User: The target is the DUF4412 domain-containing protein from Flavobacteriales.
Target sequence: MRLIFILLITVNSLTSLAGFEGVITSTIFNQGQSVEVKWFIKEDMLKLSMGYEGESGPTTAEFIVKKGEETMTVITTSAAYNGFSEINKSTISGSLNIHNLFFQKTETTSEDVVKYQAKNNQYNCAIWQKEIDIQLGAFSAFFQDDPAFVLLEQLGLSGFPEKVLLTNHNGELIYASTVINIEQRQLSSSDFSIPEGYQKREPVEMEIAK
Starting binder: VSMKQVMELMESLGETHKLIAIAIITEKPTKKQAKEMGLRYIIKVAKSSGDKKLLKKAEKLLKEVEKEPN

Structure prediction before any mutation:
Amino acid sequence: MRLIFILLITVNSLTSLAGFEGVITSTIFNQGQSVEVKWFIKEDMLKLSMGYEGESGPTTAEFIVKKGEETMTVITTSAAYNGFSEINKSTISGSLNIHNLFFQKTETTSEDVVKYQAKNNQYNCAIWQKEIDIQLGAFSAFFQDDPAFVLLEQLGLSGFPEKVLLTNHNGELIYASTVINIEQRQLSSSDFSIPEGYQKREPVEMEIAK
Amino acid sequence: VSMKQVMELMESLGETHKLIAIAIITEKPTKKQAKEMGLRYIIKVAKSSGDKKLLKKAEKLLKEVEKEPN
């Protein structure tokens, strides 16, 4: 009985390291508000799901990105609108001066969590990276104001940002993220597809070239 | 009021609120409607967070957009 139990624990650990598939839920604090974000992760596909109160009531926004694709699919679900758009990564830009944050490992805080720190002229940043087989860095072009993606791309890391703190030099919190749940489970390709009956909307021009 | 001006304010919201604002403006069929709804979302965030500077900027731009032709 004990040997079988030990082998099951070992196998589960190895399968966790062999490529995470499932849903990670984070609370993201920004501008005095928290937003719950669900990260659906499968192979080369990523979906973010978050809710907000729209003019027509509760609304769900979903953001699908796939490795090697140039567009992000934006899906909106509400009482008044069920539709989607495709947004080219070239129209998504970042405003935070975070790409010159050079991260260094500062400690191992637990068996599978490593802390990184960086600072520049404007910010201090701390990231607690959980060692889990997720390759988020491939999607960094779509998340240019998230310091966790700067870390992942800069150091070529796998894993997931369990906790992120970004502060300015006045001591103000600019951004924070904390994982509140990790659910390993199988997902289907339909979780990363546009639901039937959704209307395609061509997005208005979002950025003027000149 | 240009879409660029609205997008720049959206970028000041932070990554999560920026993504939500993108979803809001992409569902609108005209630039005026997209600008109005994007700015209304920015105002909602600014009120909830107590960011008076952002609130004043967004309210000024919204008044200007409301005067634009449909």
The structures come from modelling, and every verdict on binding is likewise computed from a predicted interface, not measured. The first mutant changes binder helix 2: evaluate how K18M affects this binder compared with the starting design.

Reply: It probably underperforms the starting design, by a large predicted margin, so K18 stays. K18's side chain hydrogen-bonds to the backbone of target S93 and forms a salt bridge with target D145. The M18 mutant has no reliable modelled pose, so its own contacts can't be read. A likely reason is charge: methionine is about as long as lysine but can't pair with D145.

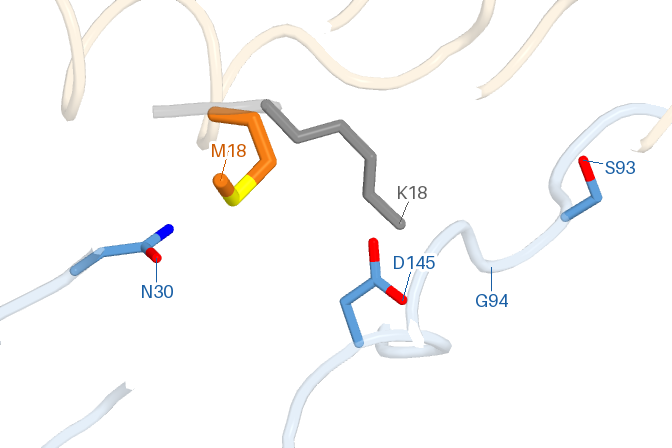
Close-up of K18M, with the old side chain gray, the new one orange and target residues N30, S93, G94 and D145 blue. Throughout, dashed lines are the polar contacts of just the one model drawn; some don't hold up in repeat predictions, and the text doesn't count them.

User: Further along helix 2, does I22F impair binding of this binder to the target?

Reply: No, it is predicted to improve binding, and F22 is carried forward. I22 only grazes target V74, whereas F22 packs against I87, T91 and V204. The larger aromatic side chain probably covers more of this mostly nonpolar patch. New hydrogen bonds also appear elsewhere, from G14, H17 and S48, so the ring may not account for the whole gain.

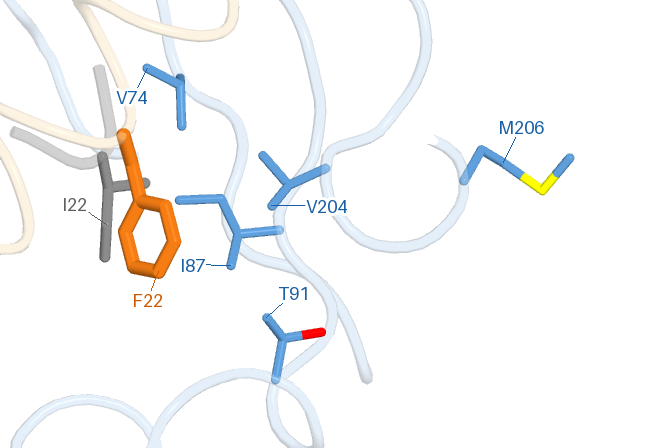
Close-up of I22F with target residues V74, I87, T91, V204 and M206.

User: The next mutant pairs E15K, in the loop before helix 2, with E27V, near that helix's far end. Is binding to the target worse or better with both?

Reply: Worse, according to the prediction, so E15 and E27 remain. E15 packs on target F143 and D145 and hydrogen-bonds to D145's backbone; K15 instead makes a salt bridge with D146. E27 hydrogen-bonds to Y52 and packs on Y81, while V27 packs on T76, G83 and F84. One plausible factor is that valine's nonpolar side chain can't replace the hydrogen bond to Y52. The two substitutions came together, so the loss can't be assigned to either.

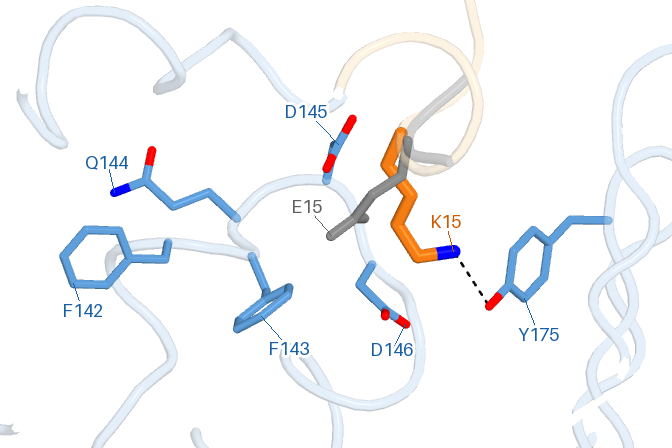
Close-up of E15K with target residues F142, F143, Q144, D145, D146 and Y175.

User: Evaluate how T16P, at the start of helix 2, together with E27Q affects this binder compared with the best design so far.

Reply: It probably outperforms that design, and both substitutions are carried forward. P16 still packs on target I28 and V35, though T16's hydrogen bond to N30 is gone. Q27 keeps Y81, adds packing on T76 and gains a backbone hydrogen bond to R201, but gives up the side-chain bond to Y52. Proline's nonpolar side chain plausibly suits I28 and V35. Contacts shift in helix 1 too, and nothing here separates the two contributions.

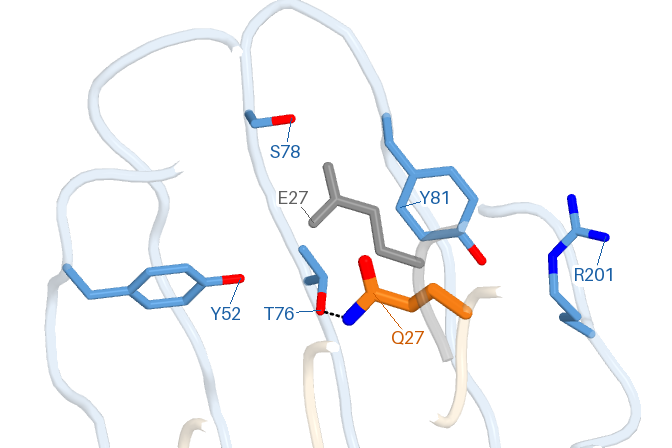
Close-up of E27Q with target residues Y52, T76, S78, Y81 and R201.

User: Does combining K4Q in helix 1 with P29E, in the loop after helix 2, impair binding?

Reply: Yes, binding is predicted to be badly impaired, so K4 and P29 stay. K4 packs on target E207 and P29 on R201; neither Q4 nor E29 holds a lasting contact. The whole modelled pose moves, and M7 loses M206 while L13 loses its backbone hydrogen bonds to N30 and Q31. Glutamine lacks the positive charge that could favor K4's place beside E207, which may contribute. The pair doesn't show which substitution matters more.

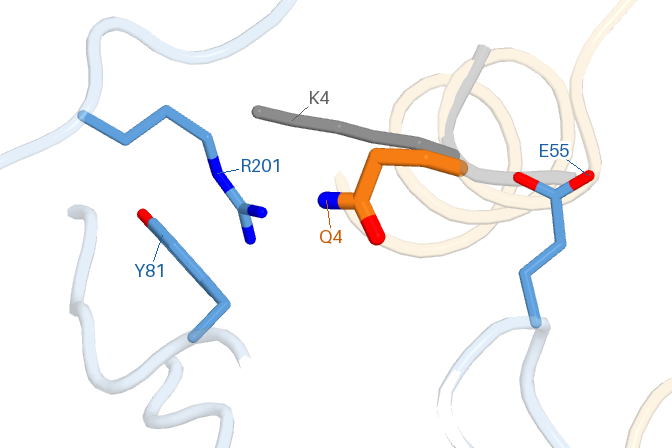
Close-up of K4Q, with the old binder laid onto the new pose and target residues E55, Y81 and R201.

User: Is binding worse or better with S12D, in helix 1?

Reply: Worse, by prediction, so S12 is kept. S12 makes only marginal contact with target Q31 and S95. D12 gains a backbone hydrogen bond to Q31, and P16 picks up packing on V37 and M50. On paper those are gains, so the contacts don't explain the result.

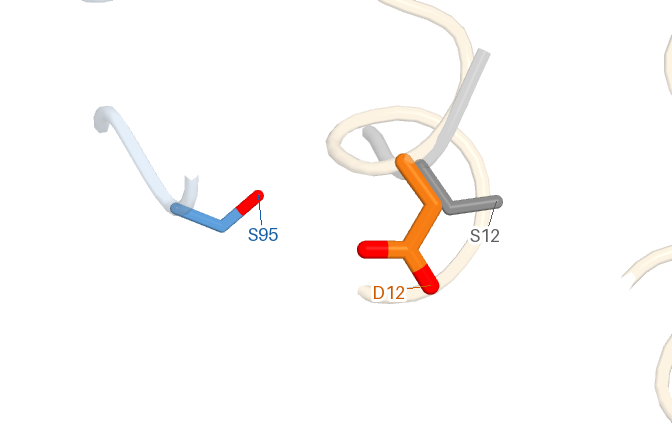
Close-up of S12D with target residue S95.

User: Now two aromatic substitutions, E11F in helix 1 and Q27Y in helix 2. How does this mutant compare with the best design so far?

Reply: It probably underperforms it, so E11 and Q27 remain. F11 still packs on target S93 and keeps the backbone hydrogen bond to S95, but loses E11's side-chain bond to S93. Y27 holds Y81 yet loses T76 and the backbone bond to R201. The lost polar link at S93 may count against phenylalanine, but the paired change leaves that uncertain. F22, T26 and P29 each lose a contact as well.

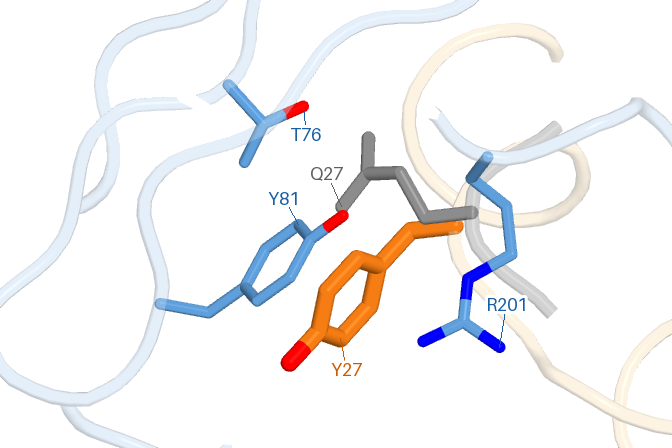
Close-up of Q27Y with target residues T76, Y81 and R201.

User: Does E15L impair binding?

Reply: No; the prediction leaves binding about intact, and without a gain E15 stays in the design. Both residues make a backbone hydrogen bond to target N30. L15 adds packing on F143 and D146, plausibly because a nonpolar side chain suits F143's aromatic ring. Elsewhere, gains such as a K28 salt bridge with E55 are set against losses, including K4's contact with E207 and E11's bond to S93.

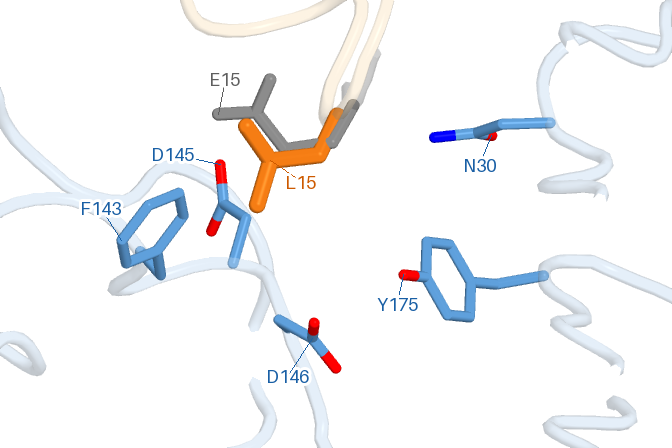
Close-up of E15L with target residues N30, F143, D145, D146 and Y175.

User: Is binding worse or better with H17L and F22I, both in helix 2?

Reply: Neither; it is predicted to be about unchanged, so H17 and F22 stay for now. H17's side chain hydrogen-bonds to the backbone of target N30 and packs on N30, Q31 and Q33. L17 keeps only the packing on N30 and Q31, as leucine can't hydrogen-bond through its side chain. F22 packs on I87, T91, I92 and M206, while I22 just brushes V74 and I87. New contacts from E15 and P16 may compensate, but the pair can't show whether each substitution is neutral alone.

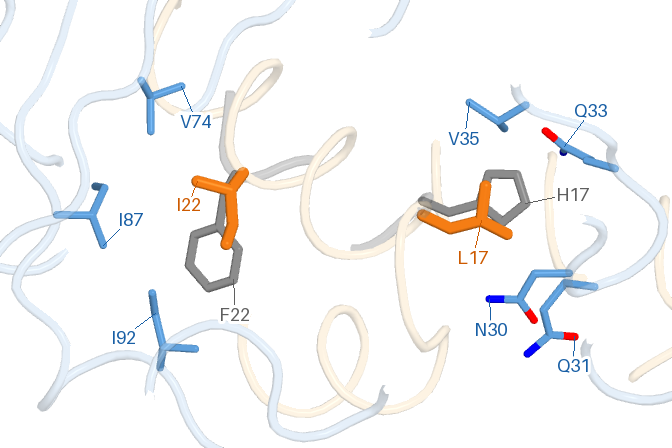
Close-up of H17L and F22I with target residues N30, Q31, Q33, V35, V74, I87 and I92.

User: Evaluate how K4N, in helix 1, plus I25Q, in helix 2, affects the best design so far.

Reply: It probably underperforms by a wide margin, so K4 and I25 are retained. K4 packs on target E207 and I25 on M206. The mutant gives no trustworthy pose, so there are no new contacts to compare. Placing polar glutamine against nonpolar M206 is a likely problem, but K4N could share the blame.

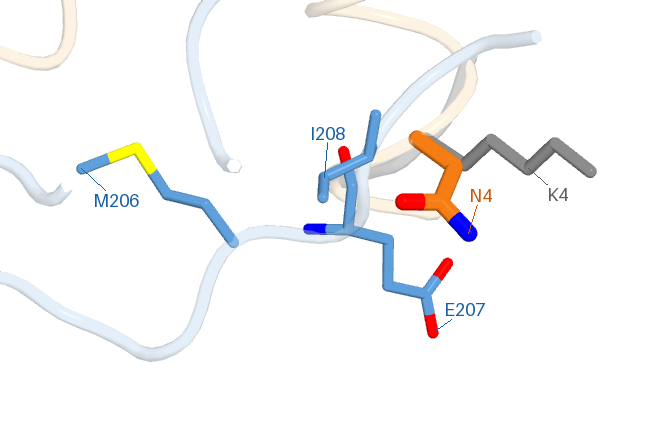
Close-up of K4N, with the mutant laid onto the earlier design's pose and target residues M206, E207 and I208.

User: Does E11M in helix 1, combined with F22I in helix 2, impair binding?

Reply: No, it is predicted to improve binding, and both M11 and I22 are carried forward. E11 bonds to target S93 through its side chain; M11 gives that up but packs on I92, S93 and I208, keeping the backbone hydrogen bond to S95. Methionine's long nonpolar side chain plausibly suits I92 and I208. I22 makes only slight contact with V74, I87 and I92. E15 also gains packing on F143 and side-chain bonds to the backbones of Q144 and D145, so the improvement belongs to the combination.

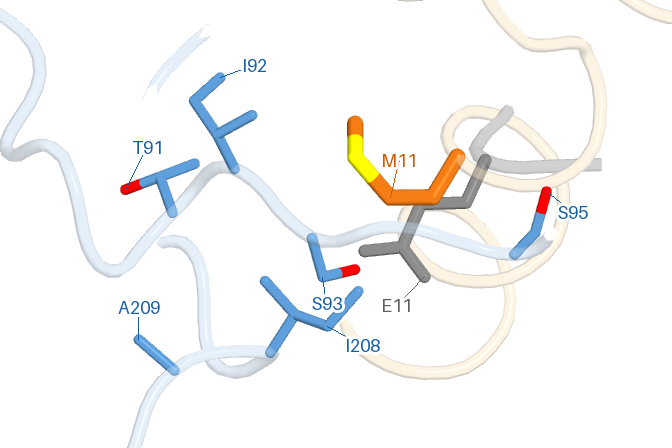
Close-up of E11M with target residues T91, I92, S93, S95, I208 and A209.

User: Is binding worse or better with M11I and I24Q, in helices 1 and 2?

Reply: Worse, and by a large predicted margin, so M11 and I24 stay. M11 has the contacts just described, and I24 packs on target Y52. No dependable pose emerges for the mutant, so what I11 and Q24 would touch is unknown. Glutamine's polarity may fit poorly where I24 offers a nonpolar surface to Y52's ring, though M11I is not cleared.

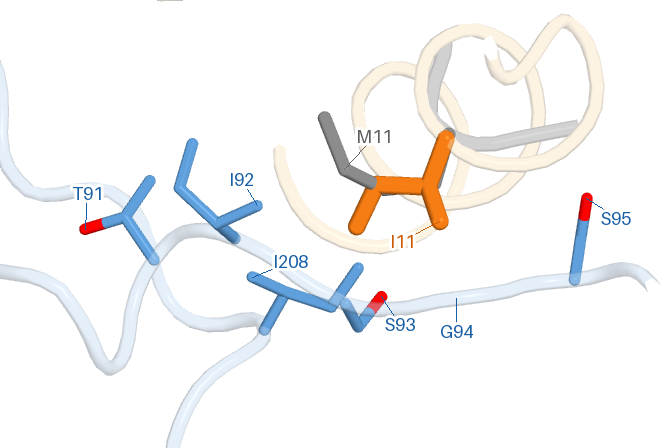
Close-up of M11I, with the mutant laid onto the earlier design's pose and target residues T91, I92, S93, G94, S95 and I208.

User: How does S48D, in helix 3, compare with the best design so far?

Reply: It probably matches it, so S48 is left in place. S48 packs on target Q33 and hydrogen-bonds to it; D48 keeps the packing but loses the bond. That bond may simply contribute little.

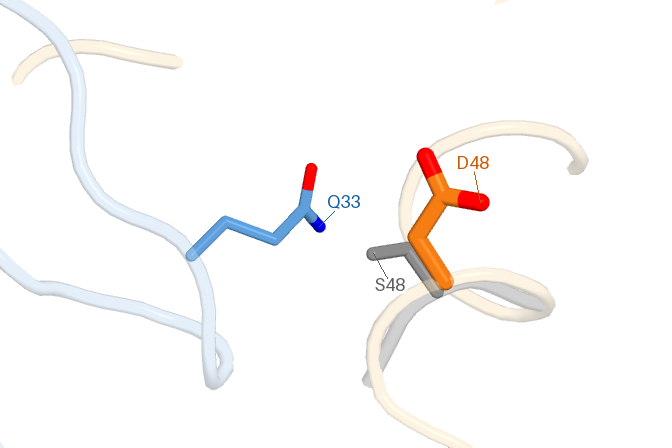
Close-up of S48D with target residue Q33.

User: Does M7K, in helix 1, impair binding?

Reply: No; binding is predicted to stay about the same, and M7 is kept. M7 packs on target M206 and I208, whereas K7 makes only faint contact with T91 and E207. Lysine's attraction to negatively charged E207 might offset some of the lost nonpolar packing. P29 also regains its contact with R201.

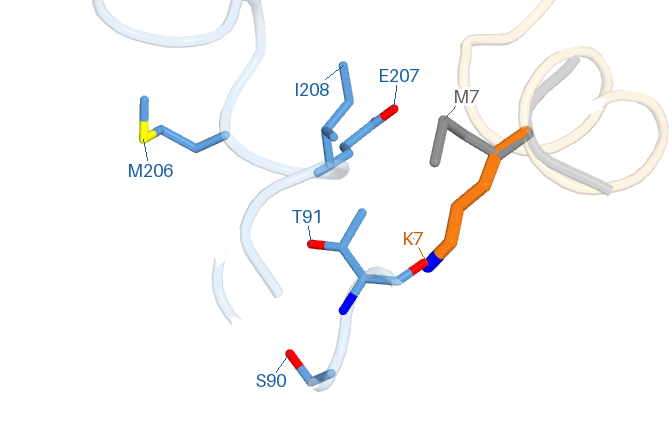
Close-up of M7K with target residues S90, T91, M206, E207 and I208.

User: Is binding worse or better with S12Y in helix 1 and E15I in the following loop?

Reply: Worse, by prediction, so neither is carried forward. Y12 packs on target S95 and gains a backbone hydrogen bond to Q31. I15 keeps F143 and the backbone bond to N30, but loses E15's contacts with D145 and D146 and its side-chain bonds to the backbones of Q144 and D145. Isoleucine can't make those bonds, which may matter, but the effects of the pair are not separated.

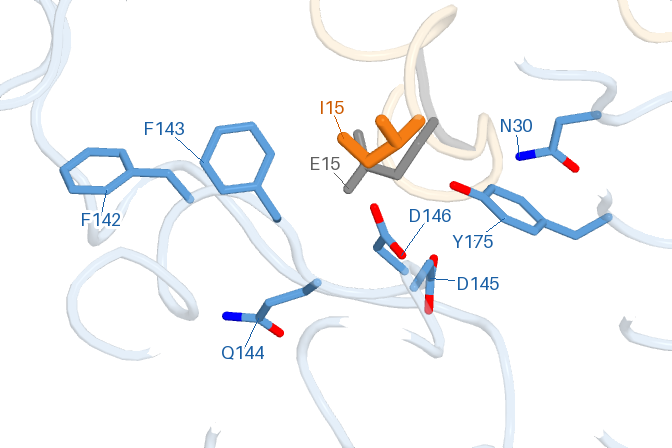
Close-up of E15I with target residues N30, F142, F143, Q144, D145, D146 and Y175.

User: Which design does that leave as the overall best?

Reply: The one that gained E11M and F22I. It differs from the start by E11M, T16P and E27Q, with position 22 back to isoleucine, and is predicted to bind far better than the start.
Final binder: VSMKQVMELMMSLGEPHKLIAIAIITQKPTKKQAKEMGLRYIIKVAKSSGDKKLLKKAEKLLKEVEKEPN

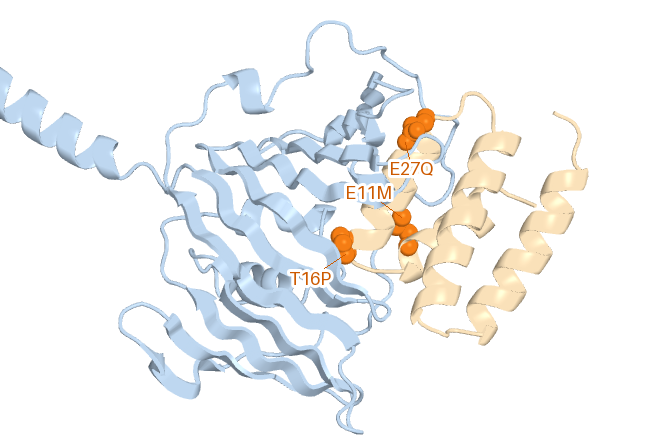
The whole final complex, target pale blue and binder pale orange, with the side chains that differ from the start as orange spheres.

User: What does this target want from a binder?

Reply: The predictions favor a nonpolar helix 2 framed by a few polar anchors. L19, I20, A23, I24 and I25 cover target M50, Y52, F63, M72 and M206. Glutamine at 24 or 25 appears only in mutants that fare far worse, each time with a second substitution, so polar residues there are best avoided.

K18 has the clearest case: it needs a positive charge near D145 and a bond to S93's backbone, and K18M fails alone. At 16, proline suits I28 and V35, though its benefit was seen only alongside E27Q. At 27, glutamine is the favored choice, while valine and tyrosine occur only in weaker pairs.

At 11, a long, flexible nonpolar side chain such as methionine is favored beside I92 and I208; phenylalanine and isoleucine appear only in losing pairs. Position 22 depends on context: phenylalanine helps early, yet isoleucine serves the final design.

Keep serine at 12, since aspartate alone weakens predicted binding. Glutamate at 15 is a sound default; leucine is tolerated, while lysine and isoleucine come only in weaker pairs. K4 is worth keeping, with some doubt, because both of its replacements came with other changes. Positions 7 and 48 tolerate the single substitutions tried, which leaves some freedom there.